The target is a cyclophilin-like domain-containing protein from Bacillota.

Target sequence: MKRTRSLLFITVFSLSVLLAGCSNSEQAESKPGSSASVQVEASSESQTTDSETIEEENSVMNMIVQVGGSTFTATLEENAAVNALVEMMERGPVTIQMSDYSGFEKVGPLGTSLPTSNSQTTTQAGDIVLYQGNQIVIFYGSNSWSYTRLGRIDDLTGWEEALGSGTVTVTFSLEA

Starting nanobody, numbered sequentially along the chain: EVQLVESGGGLVQAGGSLRLSCVASGITLDDYGQAWYRQPPGNERDWVATIRGGKTYYADSVKGRFTVSRDNAKNTLYLQMNSLEPEDTATYYCWDPARAIWGQGTLVTVSS

Modelled complex:
Amino acid sequence: MKRTRSLLFITVFSLSVLLAGCSNSEQAESKPGSSASVQVEASSESQTTDSETIEEENSVMNMIVQVGGSTFTATLEENAAVNALVEMMERGPVTIQMSDYSGFEKVGPLGTSLPTSNSQTTTQAGDIVLYQGNQIVIFYGSNSWSYTRLGRIDDLTGWEEALGSGTVTVTFSLEA
Amino acid sequence: EVQLVESGGGLVQAGGSLRLSCVASGITLDDYGQAWYRQPPGNERDWVATIRGGKTYYADSVKGRFTVSRDNAKNTLYLQMNSLEPEDTATYYCWDPARAIWGQGTLVTVSS
């Protein structure tokens, strides 16, 4: 129920960011080769006119995180663990039973091991990380430990409420 | 073989105390820590307490009544439970997230 109200505030914020640039930020961030006016999918308009140099922007991948009847979007990192996780999600949604662990995170087994690029990491609410190659950890608070970053929830409105207390089922999938 | 084995459960009257133990074999308990969970009859498993890097964390429902500790020389995790209430009745499990393993559980029944 409260989940629907949170979405309204997100929409308003997005519009104001576009006005901050007052110059070419309105010029379709995808550049002139991106067919500035049409809202159709970029792949049909601008045949990757800047595909060679804009890989990072065009390769920014989103992940859907469903929990507590709510749906969240996360932006994925670029690393070998994420590549492997995306391959898993290409075969179908990944559903994990996740439990509180220290009062600031939910932890659950992925069911397989992914390649790691562990480093000392200070997390924030919304961070999604890989622990020991085989555990997914999602944060509603902060911790400092050795993790591989996977991604981050884009909008935290309603995030901690949706996670709730106790064990929760979380489904990770790709955008359709 | 890697195992976690809980013990110390039993029947206790409200207001009483129990100490649970979780002995690890085949692994050494690590600095990422371990946790206690409990599963009340007919319900899901809920987090109770964590010890990580010498710090302790507790669910709100048990703060001030329960104390988690670890004896590294004995490779054993403890849960001291004081001022027990009937709502604390559950099977208690220990969990090692680094190995993704659970113990078999020990039943605690708190009678009013």

Every structure and outcome here is a prediction; nothing comes from a binding experiment.

## Mutant 1: Asp30Ile, Thr50Leu, Ala98Tyr

Combining Asp30Ile in CDR1, Thr50Leu in CDR2 and Ala98Tyr in CDR3 is expected to reduce affinity greatly. In the starting design, binder Thr50 hydrogen-bonds to the backbone of target Tyr101 and rests against target Tyr101 and Ser102, while the other two positions only graze the target. Leucine cannot make that side-chain bond, but the mutant has no reliable pose and no single change can be blamed. The starting design remains the incumbent, the best so far.

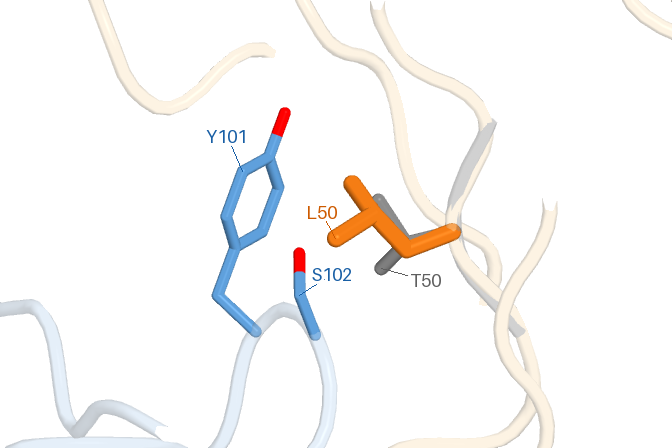
Thr50Leu overlaid on the incumbent's pose, with the old side chain gray, the new one orange, and target Tyr101 and Ser102 blue. In every panel, a dashed line is a polar contact in that particular model; the text counts only contacts that most of the models share.

## Mutant 2: Thr50Tyr

With Thr50Tyr alone, computed binding goes down sharply. The nanobody can no longer be placed with confidence. An aromatic ring is probably too bulky for the spot where threonine's short side chain reaches the backbone of target Tyr101.

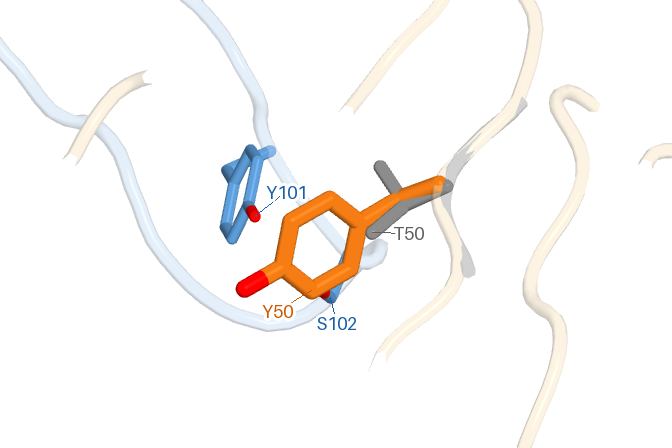
Thr50Tyr overlaid on the incumbent's pose, beside target Tyr101 and Ser102.

## Mutant 3: Gly33Leu, Arg52His

Gly33Leu in CDR1 with Arg52His in CDR2 is predicted to be strongly deleterious. In the incumbent, the Gly33 backbone hydrogen-bonds to target Tyr101. Binder Arg52 forms a salt bridge with target Glu105, bonds to target Asn143 and lies against target Tyr101 and Phe104. Histidine, shorter and mostly uncharged, would struggle to replace it, and leucine adds bulk. With no dependable pose, either could be responsible.

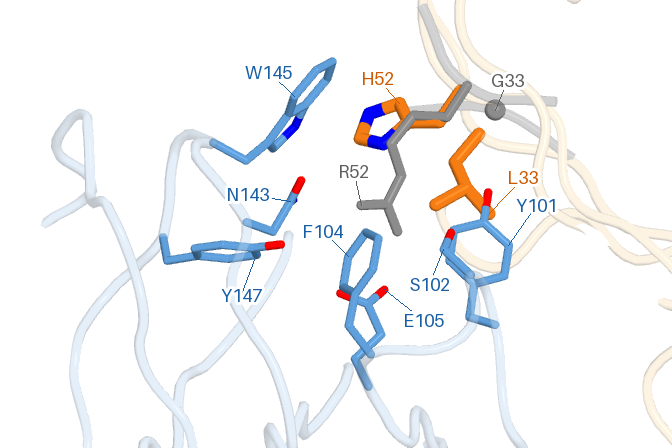
Arg52His and Gly33Leu overlaid on the incumbent's pose, near target Tyr101, Phe104, Glu105 and Asn143.

## Mutant 4: Tyr32Asp, Tyr57His

Tyr32Asp in CDR1 and Tyr57His in CDR2 are together expected to enhance affinity greatly. Binder Tyr32 sits among the target's Tyr101, Tyr131, Trp145 and Tyr147, with hydrogen bonds that include one to target Glu105. Asp32 trades all this for a backbone bond to target Tyr131, and neighbouring CDR1 contacts also lapse. Binder His57 lies against target Ser102 and Phe104, just as tyrosine does.

Meanwhile, binder Arg52 gains a bond to target Tyr131 and contact with target Trp145, and binder Pro97 meets the same tyrosine. Removing the large ring at 32 may let these residues settle onto the aromatic patch, although the two changes are not separated here. Both carry forward in the new incumbent.

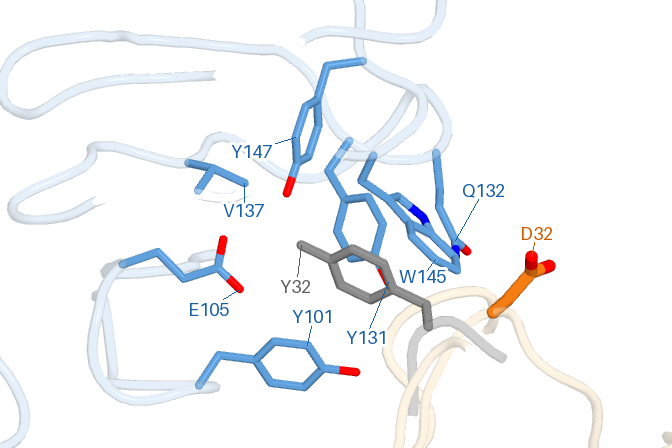
Tyr32Asp among target Tyr101, Glu105, Tyr131, Trp145 and Tyr147.

## Mutant 5: Asp32Tyr, Thr50Val

Pairing the reversion Asp32Tyr with Thr50Val sends computed binding far down. No trustworthy pose emerges. Valine resembles threonine in shape but lacks the hydroxyl that bonds to the backbone of target Tyr101. That loss may matter, as may the return of a ring where binder Asp32 meets target Tyr131.

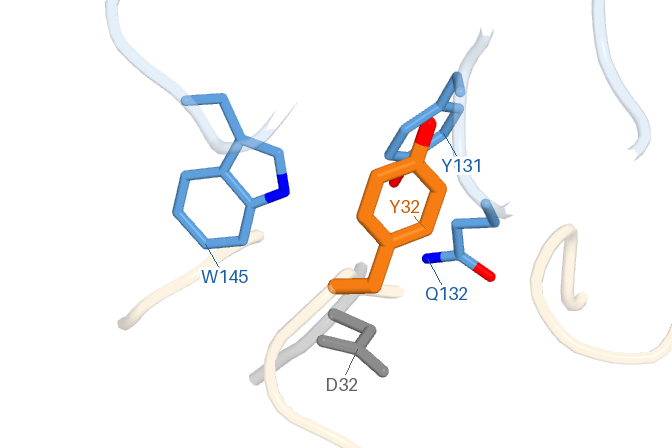
Asp32Tyr overlaid on the incumbent's pose, with target Tyr131, Gln132 and Trp145.

## Mutant 6: Gly54Glu

The single CDR2 change Gly54Glu is predicted to be highly beneficial. Neither glycine nor glutamate holds a lasting contact with the target, so direct contacts do not explain the gain. Elsewhere, binder Tyr37 now meets target Ser99 and binder Trp95 meets target Val107, which suggests an indirect effect on how the nanobody sits. This mutant becomes the incumbent.

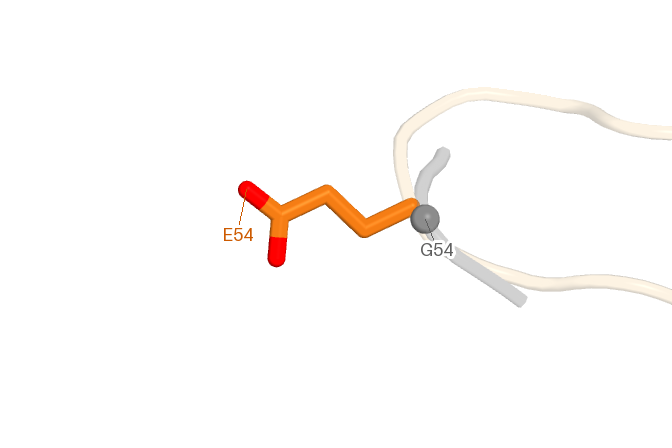
Gly54Glu, with no target residue near enough to be drawn.

## Mutant 7: Ala100Asp

Ala100Asp, in the binder's CDR3, is expected to reduce affinity substantially. Alanine only brushes target Asn134 and Gln135, whereas aspartate presses against target Pro109, a nonpolar partner that offers a carboxylate little. Some contacts form elsewhere, but binder Tyr37, Trp95 and Pro97 lose their packing with target Ser99, Gln135 and Tyr131, respectively. This rearrangement may account for the cost.

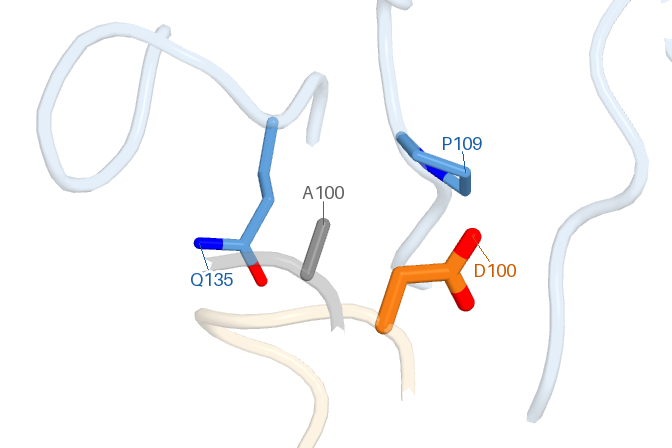
Ala100Asp beside target Pro109 and Gln135.

## Mutant 8: Gly33Asp, Thr50Ser, Arg99Lys

Computed binding drops steeply with Gly33Asp, Thr50Ser and the CDR3 change Arg99Lys. The pose is too uncertain to read new contacts from. Serine keeps a hydroxyl and lysine a positive charge, so the most drastic change is at binder position 33, where a charge replaces a glycine skirting target Tyr101, Tyr131 and Gln132. That makes it a suspect, without isolating it.

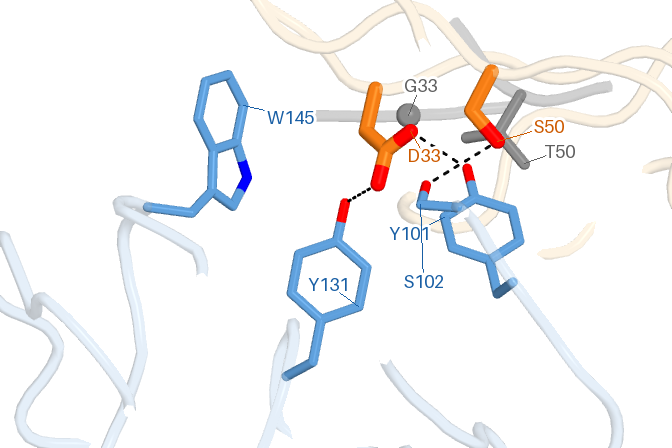
Gly33Asp and Thr50Ser with target Tyr101, Ser102, Tyr131 and Trp145.

## Mutant 9: Lys55Gln, Ala100Asp

Lys55Gln in CDR2 together with Ala100Asp is predicted to be very deleterious. Binder Lys55 has no stable partner, while Gln55 bonds to the backbone of target Ser144 and leans on target Trp145. However, binder Asp100 again lies against target Pro109, and binder Asp32 and Arg52 lose bonds to target Gln132 and Tyr131, respectively. The added contacts apparently do not make up for the disturbance.

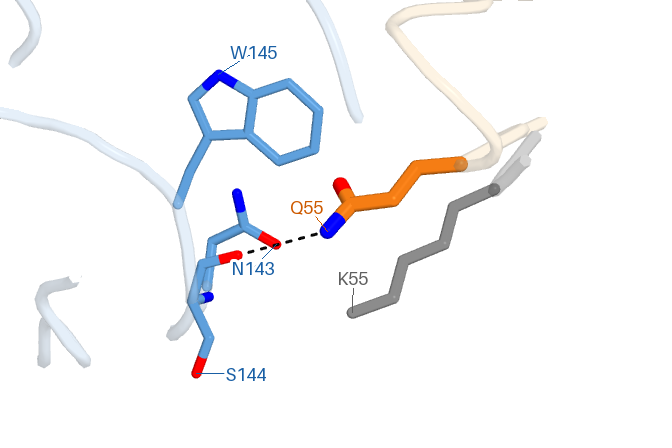
Lys55Gln with target Asn143, Ser144 and Trp145.

## Mutant 10: Asp32Ser, Arg52Ile, Gly53Asp

Asp32Ser, with Arg52Ile and Gly53Asp in CDR2, is expected to reduce affinity severely. No convincing complex is predicted. Isoleucine cannot reproduce the salt bridge from binder Arg52 to target Glu105, and serine may not reach target Trp145 as binder Asp32 does. Gly53Asp also puts a charge near that tryptophan. Their separate contributions are unknown.

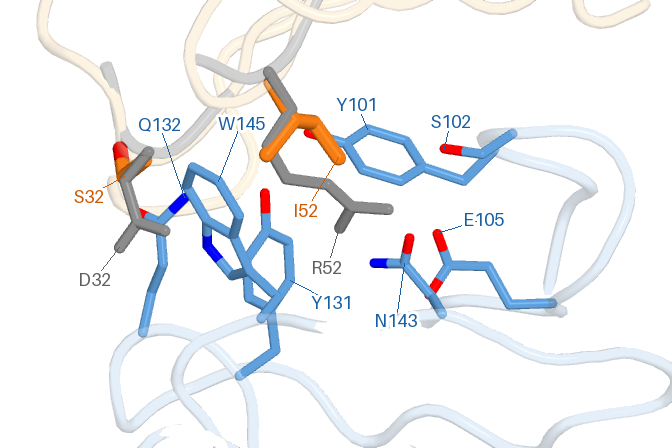
Arg52Ile and Asp32Ser overlaid on the incumbent's pose, with target Tyr101, Glu105, Tyr131 and Trp145.

## Mutant 11: Lys55Gln, Arg99Gly, Ala100Asp

When Lys55Gln, Arg99Gly and Ala100Asp come together, computed binding goes up. Binder Gln55 just reaches target Asn143, and Gly99 gives up arginine's faint contact with target Asn134. Binder Asp100 only skims target Pro109, Asn134 and Gln135, while binder Pro97 exchanges contact with target Gln132 for target Tyr101.

The only difference from mutant 9 is Arg99Gly, so that change reverses the outcome in this background. Perhaps a flexible glycine lets CDR3 hold the aspartate without pushing it against target Pro109. All three changes pass into the new incumbent.

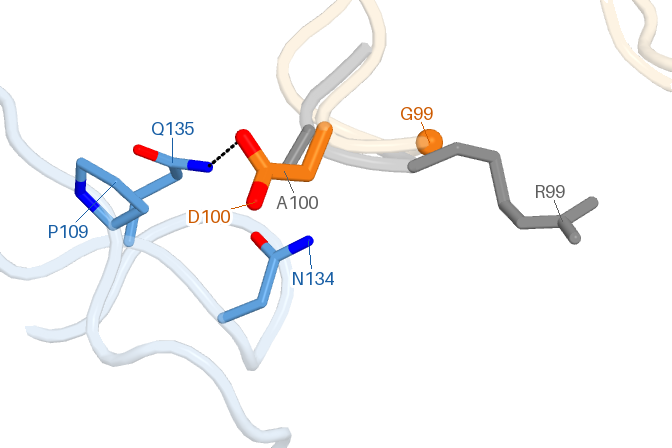
Ala100Asp and Arg99Gly near target Pro109, Asn134 and Gln135, with the previous binder overlaid on the new pose.

## Mutant 12: Asp32Tyr, His57Tyr

The double reversion Asp32Tyr and His57Tyr is predicted to be strongly deleterious. In the incumbent, Asp32 makes backbone hydrogen bonds with target Tyr131 and Gln132, nestles against that glutamine and bonds to target Trp145. Tyrosine keeps only a glancing contact with the glutamine. Binder position 57 touches target Ser102 and Phe104 with either ring, so position 32 is the likelier cause.

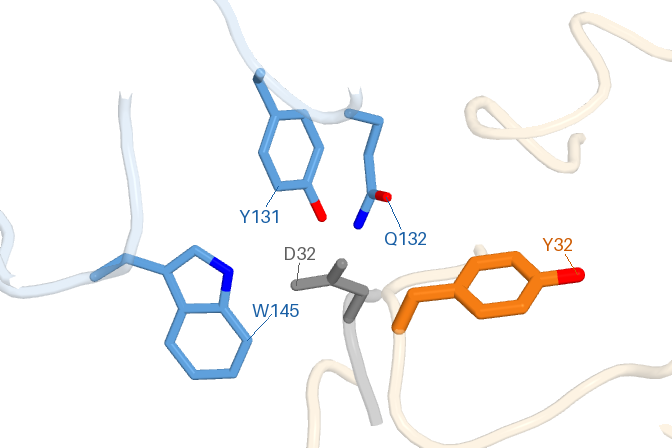
Asp32Tyr with target Tyr131, Gln132 and Trp145.

## Mutant 13: Asp32Met, Gly33Asn

With Asp32Met and Gly33Asn, computed binding goes down by a wide margin. Methionine keeps none of aspartate's contacts, and the nanobody shifts. Binder Asn33 gains a backbone bond to target Tyr101, but binder Trp95 loses its packing against target Gln135, and binder Pro97 loses its hold on target Tyr131 and Asn134. Changes in CDR1 thus seem able to unsettle CDR3.

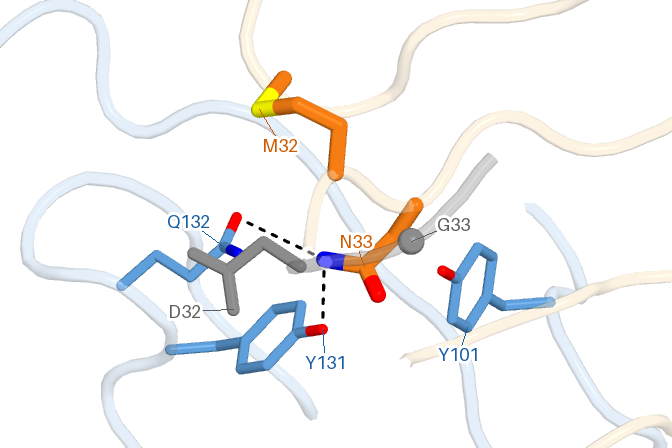
Gly33Asn and Asp32Met near target Tyr101, Tyr131 and Gln132, with the incumbent overlaid on the mutant's pose.

## Mutant 14: Asp32Phe

On its own, Asp32Phe is expected to reduce affinity. Phenylalanine preserves the backbone bonds to target Tyr131 and Gln132 and still lies against the glutamine, but the hydrogen bond to target Trp145 disappears. This suggests that aspartate's side chain contributes, and the surviving contacts may explain why the loss is milder than in mutants 12 and 13.

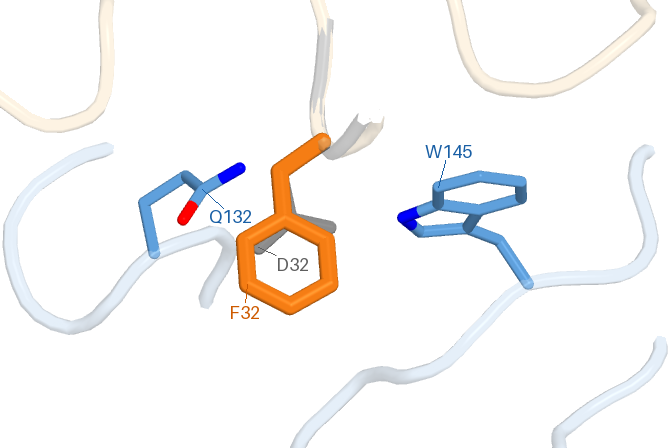
Asp32Phe near target Gln132 and Trp145, with the incumbent overlaid on the mutant's pose.

## Mutant 15: Gly33Ile

Gly33Ile alone is predicted to be highly deleterious. Although glycine makes only light contact with target Tyr101, Tyr131 and Gln132, replacing it leaves no reliable pose. There is probably too little room for a branched side chain, or CDR1 needs a backbone shape that glycine adopts more easily.

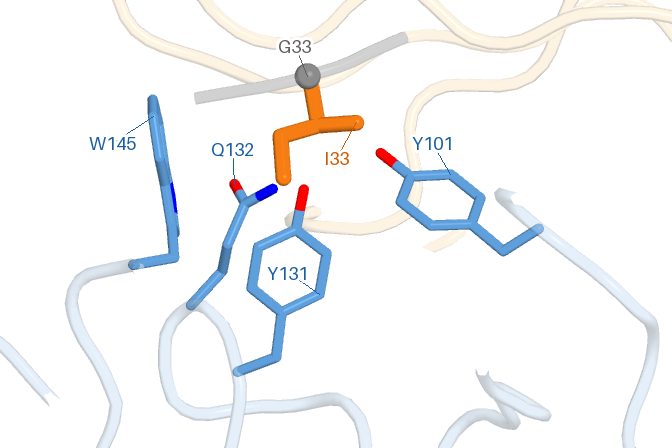
Gly33Ile overlaid on the incumbent's pose, with target Tyr101, Tyr131, Gln132 and Trp145.

## Mutant 16: Asp31Ile, Gly33Leu, Gly53Phe

Asp31Ile and Gly33Leu in CDR1, with Gly53Phe in CDR2, bring computed binding sharply down. In the incumbent, Asp31 and Gly53 lie at the fringe of target Trp145. Hydrophobic residues might seem suited to that neighbour, yet the mutant cannot be confidently positioned. Given mutant 15, bulk at binder position 33 could be enough to explain this.

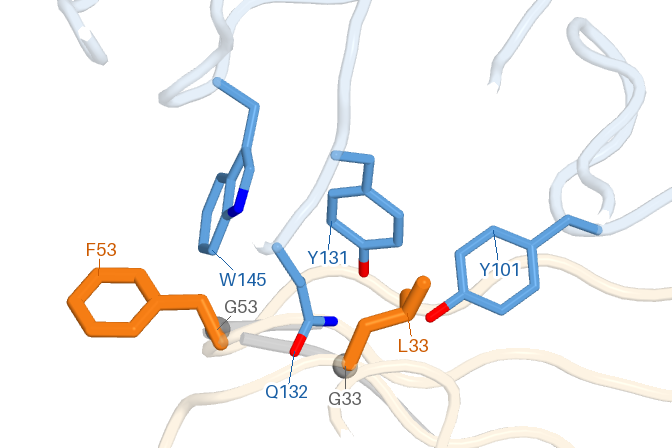
Gly33Leu and Gly53Phe overlaid on the incumbent's pose, with target Tyr101, Tyr131, Gln132 and Trp145.

## The final design

The best design overall is mutant 11, predicted to bind far better than the start and with a confidently modelled interface. It carries Tyr32Asp, Gly54Glu, Lys55Gln, Tyr57His, Arg99Gly and Ala100Asp.

Final sequence: EVQLVESGGGLVQAGGSLRLSCVASGITLDDDGQAWYRQPPGNERDWVATIRGEQTHYADSVKGRFTVSRDNAKNTLYLQMNSLEPEDTATYYCWDPAGDIWGQGTLVTVSS

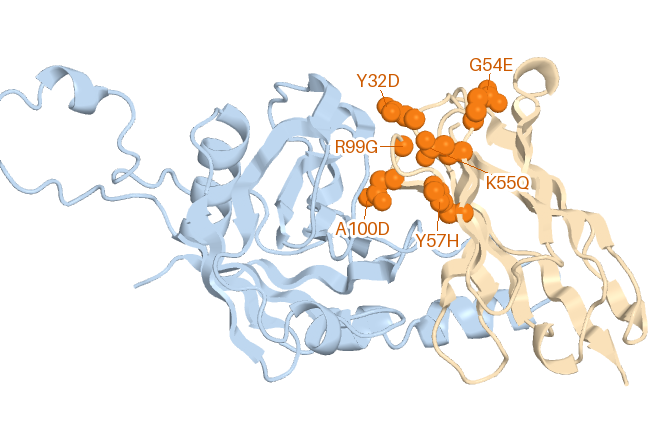
The final complex, with the target pale blue, the binder pale orange and the side chains that differ from the start as orange spheres.

## What this target wants from a binder

The predictions favor a binder that surrounds target Tyr101, here using Ala35, Trp47, Thr50, Arg52, Trp95 and Pro97. The framework aromatics Tyr37 and Trp47 cover the target stretch from Ser99 to Gly103, while the CDR3 backbone bonds to target Asn134 and Gln135. Binder positions 35, 37, 47, 95 and 97 are never varied, so their importance is inferred from contacts alone.

Among the varied binder positions, the predictions favor a small hydrogen-bond acceptor, aspartate, at 32 facing target Trp145, glycine at 33, and a compact hydroxyl-bearing threonine at 50. A long, positive arginine at 52 pairs with target Glu105, though it is never changed alone, and a ring at 57 covers target Ser102 and Phe104. Away from direct contact, glutamate at 54 is favored, as is glycine at 99 alongside binder Gln55 and Asp100.

The predictions disfavor large side chains at binder positions 32, 33 and 50, and aspartate at 100 while arginine remains at 99.